# A nanobody against an Actinomycetes sensory transduction regulator

The surface this nanobody covers has a strand side and a helical side. A strand at the target's N-terminus offers backbone groups for hydrogen bonding, while a nearby helix displays hydrophobic side chains among acidic ones, with a loop leading into it. The target is a bacterial sensory transduction regulator family protein from Actinomycetes, possibly just one domain of it.

Target sequence: MRVEAFVCRKPDENHEGVYRFLLNRNRRLYGVAYTLDNVGDIYLVGRMSLASVDAEEIDRVLGQVLEAVDSDFNTLLELGFRSSIQKSGNGGCRAVNR

Starting nanobody sequence: EVQLVESGGGLVQAGGSLRLSCAASGSTDIVLLTGWYRQAPGKQRVVVASIRIDGTTSYSNSVKGRFTISRDNAKNTVYLQMNSLKPEDTAVYYCWLIYDNNFLYWGQGTQVTVSS

A model of the two together, with the target as the first chain:
């Protein structure tokens, strides 16, 4: 089964810089990857077998997603939302919806 | 917009009990899998309990026999009953869920502090 986690909306600016960052991060992720949806919103996608799901499988997928978001969120803000941060202090990028 | 809101955290003495709640809103999709993870300062995130749509539960070894996960589908709420609490259970506890549309969500966390 595919598992998808929303990271943030389409960047306002510096799309090349953001996408290079995401592609480079994907090289260091295990079992999950950054992706774009049809409108350019940024997701993390992983795979989990629901039939064999146990604590280790959940830890692997969930831990990678959460660690990546925690590690990368401020960098995504700085790269793709700098103008919004200067205006409002916290920009338009929201880390993963709960 | 999907929101998960944890509650029930706080300060408790060792040997005590707390009950965490997580209310989910913003979706009519079916929850396939939901549970809790915790993170103490400077430590890895660890899934502590999960419950599947069929009611099957899973627990980490460190909490088996002390913690019980349950859910109330009518209220879209999952619970973690934490008994016989120890100082090593001190952490921020987060709920999470995966809907049948494959999307994963998690909450903002609630602090649990167990004093000796």
């Amino acid at each position: 089964m595919r598992v998808e986690a929303f990271v943030c909306r389409k960047p306002d600016e510096n799309h090349e810089g953001v996408y290079r960052f995401l592609l480079n991060r994907n090289r260091r992720l295990y079992g999950v990857a950054y992706t774009l949806d049809n409108v350019g919103d940024i997701y993390l996608v992983g795979r989990m077998s629901l039939a064999s799901v146990d604590a280790e499988e959940i830890d692997r997928v969930l831990g990678q997603v959460l660690e990546a978001v925690d590690s990368d969120f401020n960098t995504l803000l700085e790269l793709g939302f700098r103008s919004s941060i200067q205006k409002s202090g916290n920009g338009g990028c929201r880390a993963v919806n709960r | 917009e999907v929101q998960l809101v944890e509650s029930g955290g706080g300060l408790v003495q060792a040997g005590g009990s707390l009950r965490l709640s997580c209310a989910a809103s913003g979706s009519t999709d079916i929850v396939l899998l939901t549970g809790w993870y915790r993170q103490a300062p400077g430590k890895q995130r660890v899934v502590v309990a999960s419950i599947r749509i069929d009611g099957t539960t899973s627990y980490s070894n460190s909490v088996k026999g002390r913690f019980t996960i349950s859910r109330d589908n009518a209220k879209n709420t999952v619970y973690l009953q934490m008994n016989s609490l120890k100082p090593e259970d001190t952490a921020v506890y987060y709920c999470w869920l995966i809907y049948d549309n494959n999307f994963l969500y998690w909450g903002q966390g609630t602090q649990v502090t167990v004093s000796s």

Numbering runs sequentially along each chain, without an antibody numbering scheme. All structures and binding changes here are computed, and none has been checked by experiment.

At the start, the binder's CDR3 lies along target residues M1 to A5, and its framework rests on the helix from I58 to D70. CDR1 touches target M1 and I58, and CDR2 reaches target L50 and V53. Each variant is compared with the parent sequence, meaning the best design so far. Mutations always refer to the binder.

## 1. F103->M

F103->M in CDR3 gives a predicted gain. The phenylalanine packs against target E4 and Y43, and methionine keeps both while also reaching A5. A flexible, unbranched side chain may follow the strand's surface better than a rigid ring. Although binder L32 loses touch with target M1, this variant becomes the parent sequence.

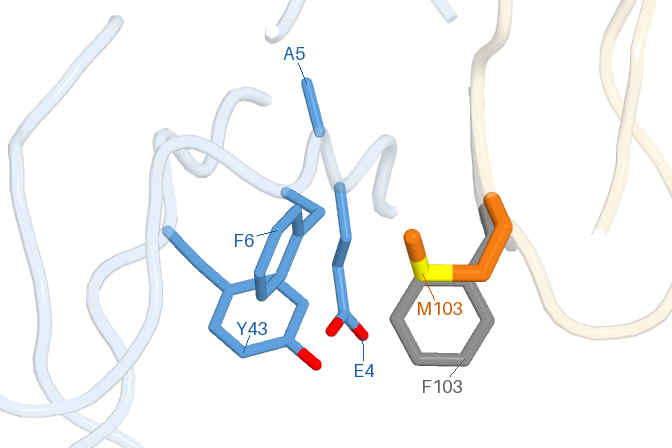
F103->M beside target E4, A5, F6 and Y43, with the old side chain gray, the new one orange and target residues blue. Each close-up shows one of several predicted models, with close polar atoms joined by dashes; the text counts only contacts that most of the models share.

## 2. L33->Y

With L33->Y in CDR1, computed binding goes down. Leucine packs on target I58, and tyrosine extends this to M1 and V53. New contacts appear around CDR3 too, but binder V47 loses target I58 and binder I98 loses target M1. The larger ring may be gaining its contacts at its neighbors' expense, and L33 stays.

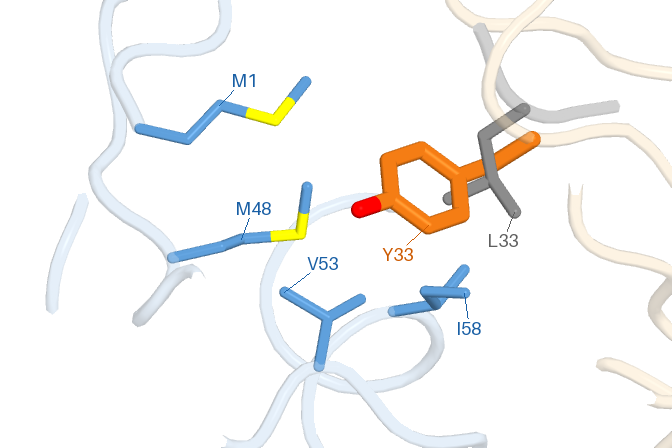
L33->Y with target M1, M48, V53 and I58.

## 3. L104->H

L104->H in CDR3 is predicted to destabilize the complex severely. Leucine bridges target V3 and A5 on the strand and L62 on the helix, while its backbone hydrogen-bonds to that of target E4. The histidine variant has no reliable modelled pose. A polar ring is probably a poor match for this hydrophobic seam.

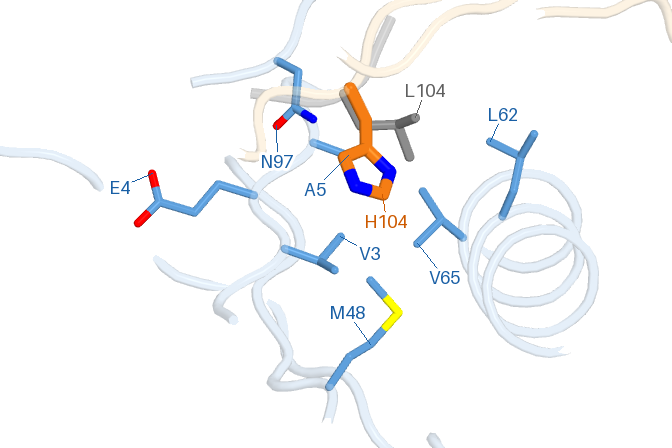
L104->H amid target V3, E4, A5, M48, L62, V65 and N97.

## 4. L33->N

L33->N brings a large predicted loss. Asparagine only grazes target I58, where leucine packs. Binder R45 also loses its salt bridge to target E67, and binder I98 its contact with M1, though binder N102 gains a hydrogen bond to the target's R2 backbone. Together with the tyrosine result, this suggests that position 33 needs a medium-sized hydrophobic side chain.

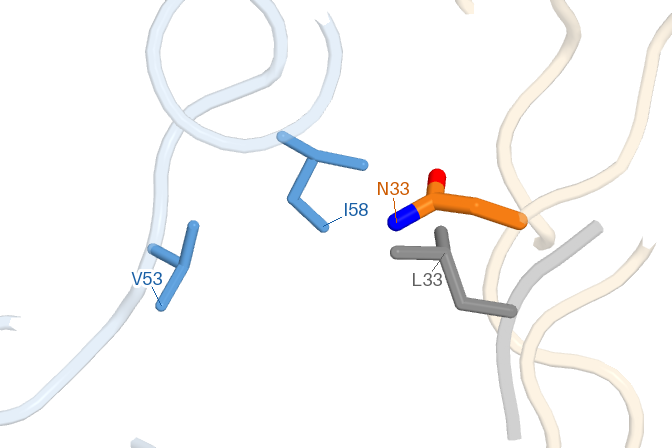
L33->N near target V53 and I58.

## 5. Y105->L

The predicted effect of Y105->L in CDR3 is negative. Tyrosine has no consistent contact with the target, whereas leucine packs against target N97, near the C-terminus. The contacts do not explain the loss, so the parent sequence keeps Y105 despite its apparently idle role.

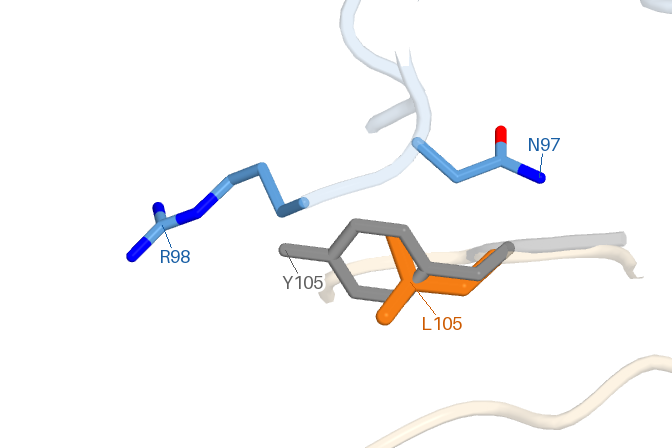
Y105->L alongside target N97 and R98.

## 6. Y105->E

Y105->E is predicted to be neutral. Unlike tyrosine, glutamate forms a salt bridge with target R94. Binder Y94 and N102 gain hydrogen bonds and binder L104 reaches target V65, while binder M103 loses target A5. Exposed charge pairs often yield little because both partners are already well solvated, which may apply here. The mutation is not kept.

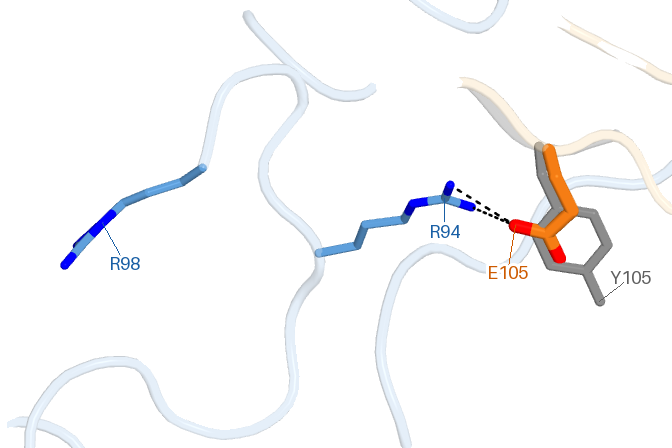
Y105->E with target R94 and R98.

## 7. I98->T

Computed binding goes down sharply with I98->T in CDR3. Isoleucine covers target M1 and V3 at the start of the strand, and with threonine the model cannot place the binder with confidence. Threonine retains the branched shape but is smaller and carries a hydroxyl, so the likely cost is lost hydrophobic packing.

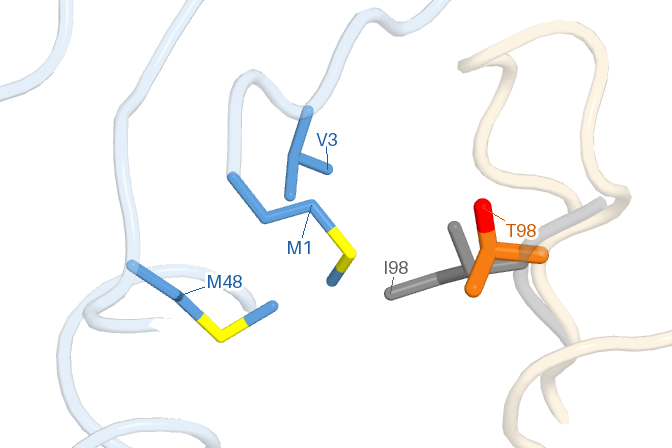
I98->T laid onto the parent's pose, with target M1, V3 and M48.

## 8. N102->S

N102->S in CDR3 leaves computed binding about where it is. Both residues pack on target R2 and pair backbone to backbone with target E4. Serine adds packing on E4 and a hydrogen bond to the R2 backbone. The shared main-chain pairing may matter more than which small polar side chain is present, and N102 remains.

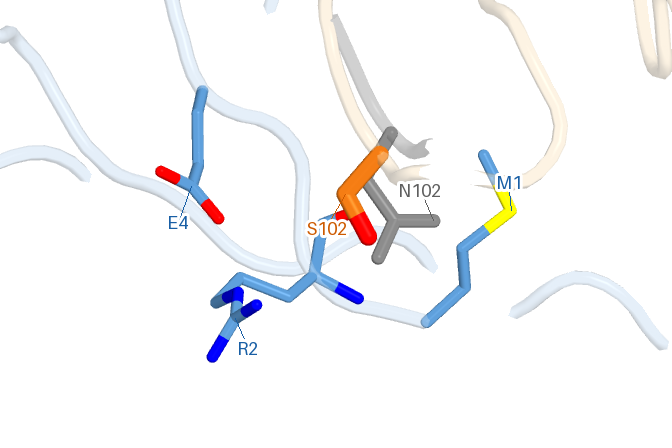
N102->S next to target M1, R2 and E4.

## 9. S50->N

For S50->N in CDR2, the predicted effect is negligible. Serine hardly reaches target I58, while the longer asparagine packs against it, and binder L33 picks up target V53. A polar amide may have little to offer a hydrophobic residue that other binder side chains already cover. The parent sequence is unchanged.

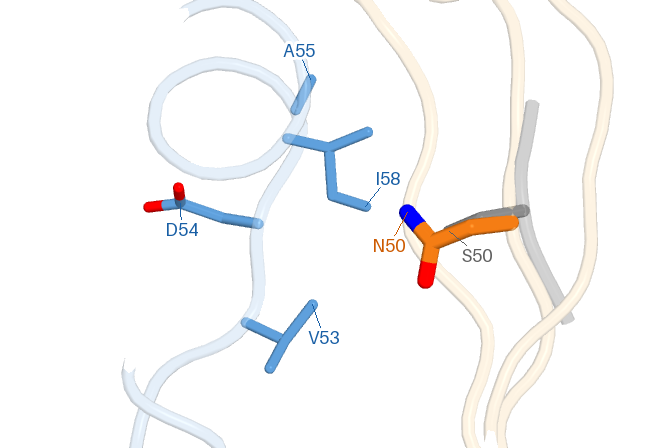
S50->N facing target V53, D54, A55 and I58.

## 10. S58->D

S58->D, also in CDR2, yields neither a predicted gain nor a loss. Serine only brushes target A55. Aspartate packs on target D54 and hydrogen-bonds to the A55 backbone, but placing one carboxylate near another may cancel the benefit. It is not carried forward.

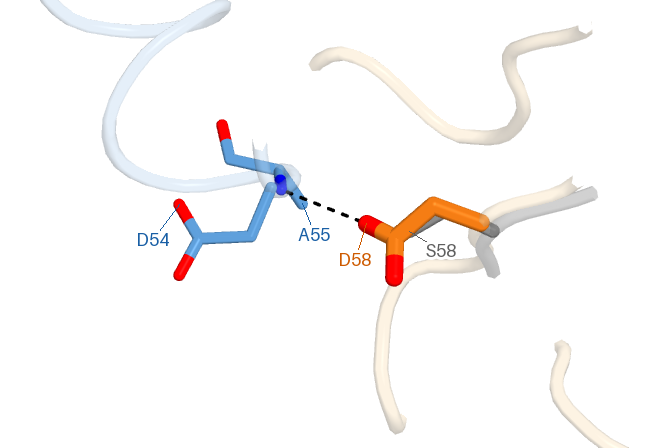
S58->D by target D54 and A55.

## 11. W96->L

W96->L in CDR3 is predicted to be strongly deleterious. Tryptophan spans target I58 and L62, a helical turn apart, and the leucine variant finds no dependable pose. Since leucine is also hydrophobic, the site seems to need the breadth of the indole ring as well as its nonpolar character.

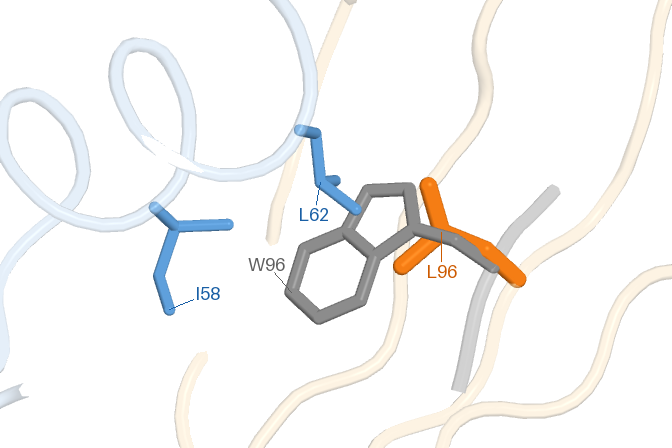
W96->L against target I58 and L62.

## 12. L104->Y

For L104->Y, the predicted effect is strongly negative. As with histidine, no trustworthy pose emerges to replace the one in which leucine contacts target V3, A5 and L62. The two rings differ in size and polarity, yet both fare badly, suggesting that the space between strand and helix suits a compact aliphatic group.

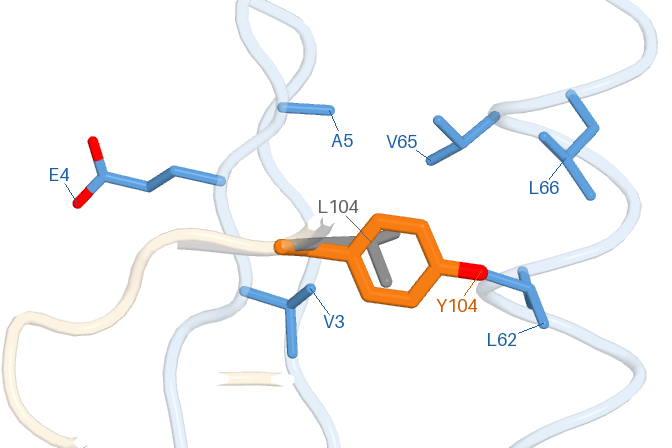
L104->Y laid onto the parent's pose, among target V3, E4, A5, L62, V65 and L66.

## 13. R52->K

R52->K in CDR2 is predicted to stabilize the complex. Arginine hydrogen-bonds to the target's L50 and V53 backbone in the starting design, but only skims those residues in the current parent sequence. Lysine hydrogen-bonds to the backbone of target L50 and A51, and binder L32 now packs on L50.

The positive charge is conserved, so the gain plausibly comes from geometry, with the compact ammonium group fitting the loop's carbonyls better than a broad guanidinium. K52 joins M103 in the parent sequence.

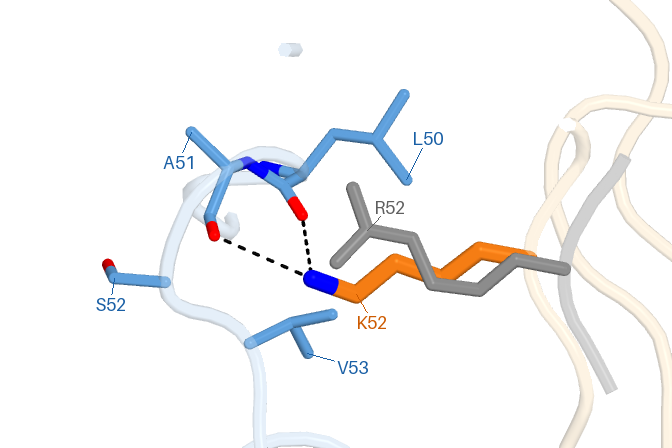
R52->K at the target loop of L50, A51, S52 and V53.

## 14. L32->Y

L32->Y in CDR1 results in a predicted loss. Tyrosine packs on target M1 instead of L50, and binder K52 loses its hydrogen bond to the target's A51 backbone. Binder Y37 gains contact with target L62, evidently without making up the difference. Leucine may help hold the loop against K52, and it is retained.

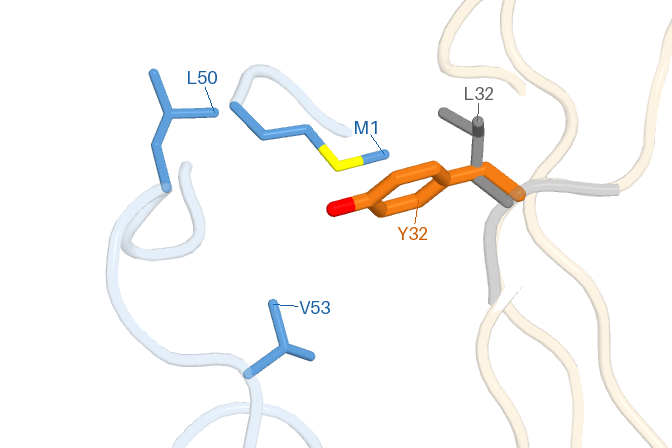
L32->Y with target M1, L50 and V53.

## 15. Y105->S

Y105->S is predicted to be deleterious. Tyrosine makes only glancing contact with target N97 in this parent sequence, and serine is similarly marginal against target R94, on which binder W106 now packs. As with leucine here, the contacts offer no clear reason for the loss. Y105 stays.

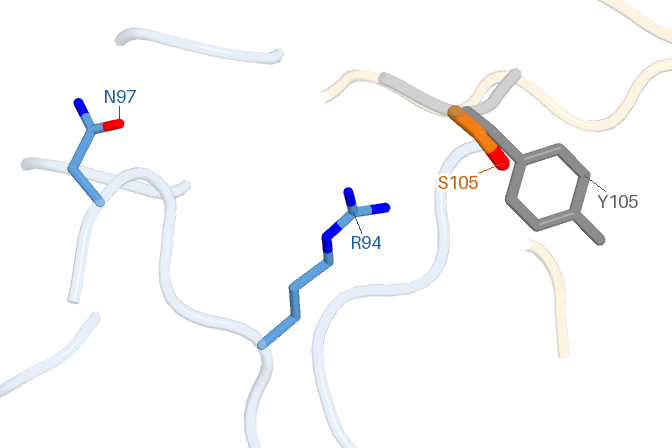
Y105->S near target R94 and N97.

## 16. L104->I

Computed binding goes down with L104->I, though less than with either ring. Isoleucine keeps the packing on target V3 and the backbone pairing with E4, but trades its contact with L62 for packing on E4. Binder Y37 picks up L62, and binder N102 bonds to the target's R2 backbone. Branching closer to the main chain probably keeps isoleucine from reaching across to the helix, so even this isomer is a poorer fit than leucine.

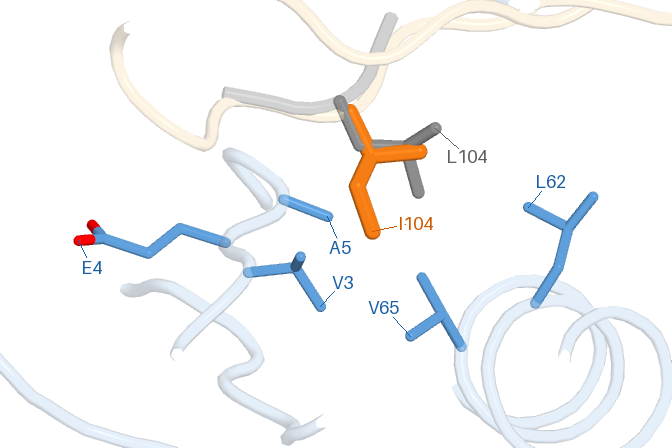
L104->I among target V3, E4, A5, L62 and V65.

## 17. S58->I

S58->I is predicted to be beneficial. Serine lightly touches target D54 and A55, whereas isoleucine packs against both and against V53, where the loop enters the helix. Given the neutral result with aspartate, the advantage likely comes from added nonpolar packing without a charge next to D54. The mutation is kept.

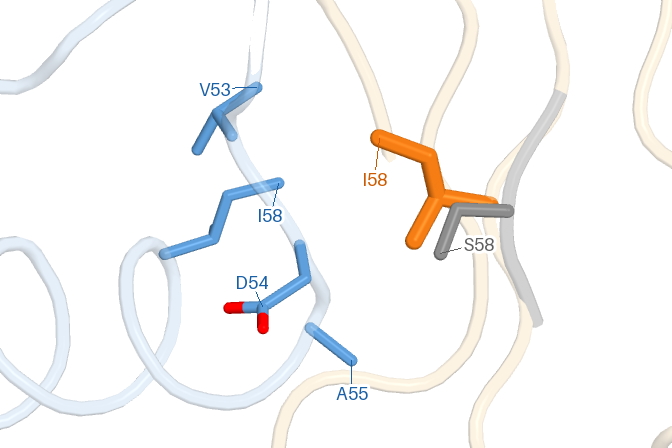
S58->I with target V53, D54, A55 and I58.

## The final design

The best design combines R52->K/S58->I/F103->M. Its predicted binding is far better than that of the starting nanobody, and its interface is modelled with confidence.

Final nanobody sequence: EVQLVESGGGLVQAGGSLRLSCAASGSTDIVLLTGWYRQAPGKQRVVVASIKIDGTTIYSNSVKGRFTISRDNAKNTVYLQMNSLKPEDTAVYYCWLIYDNNMLYWGQGTQVTVSS

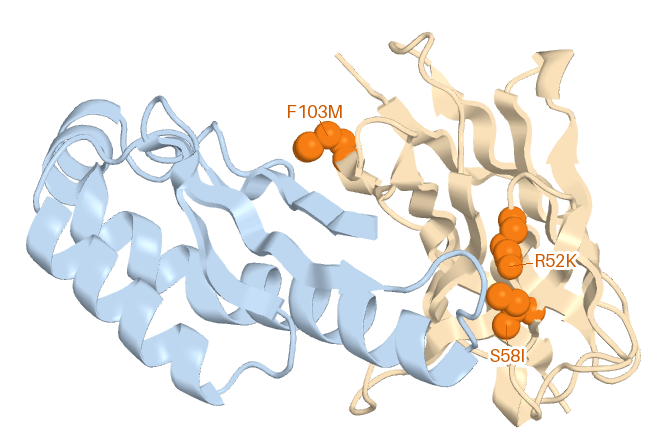
The final complex, with the target pale blue, the binder pale orange and side chains that differ from the start as orange spheres.

## What this target wants from a binder

The predictions favor a closely fitted hydrophobic core across the strand and helix. Binder W96 supplies a broad ring over target I58 and L62, binder I98 covers target M1 and V3, and binder L33 adds medium-sized aliphatic packing on target I58. Position 104 favors leucine over every alternative tried, linking target V3 to L62 and V65.

Along the strand, binder positions 102 and 104 pair with the backbone of target E4. Asparagine and serine serve about equally at 102, and flexible methionine is favored at 103. On the helix, binder Y37, V47 and W106 provide packing and R45 forms a salt bridge with target D70, although these framework positions are untested.

The loop leading into the helix favors lysine at binder position 52 for backbone hydrogen bonds, leucine at 32 against target L50, and a nonpolar side chain such as isoleucine at 58.

The predictions argue against polar replacements at 33 or 98, a smaller residue at 96, rings at 32, 33 or 104, and leucine or serine in place of Y105. Extra polar contacts at 50, 58, 102 and 105 bring no clear predicted gain, so a new contact is best judged by how well its chemistry fits and by what its neighbors give up.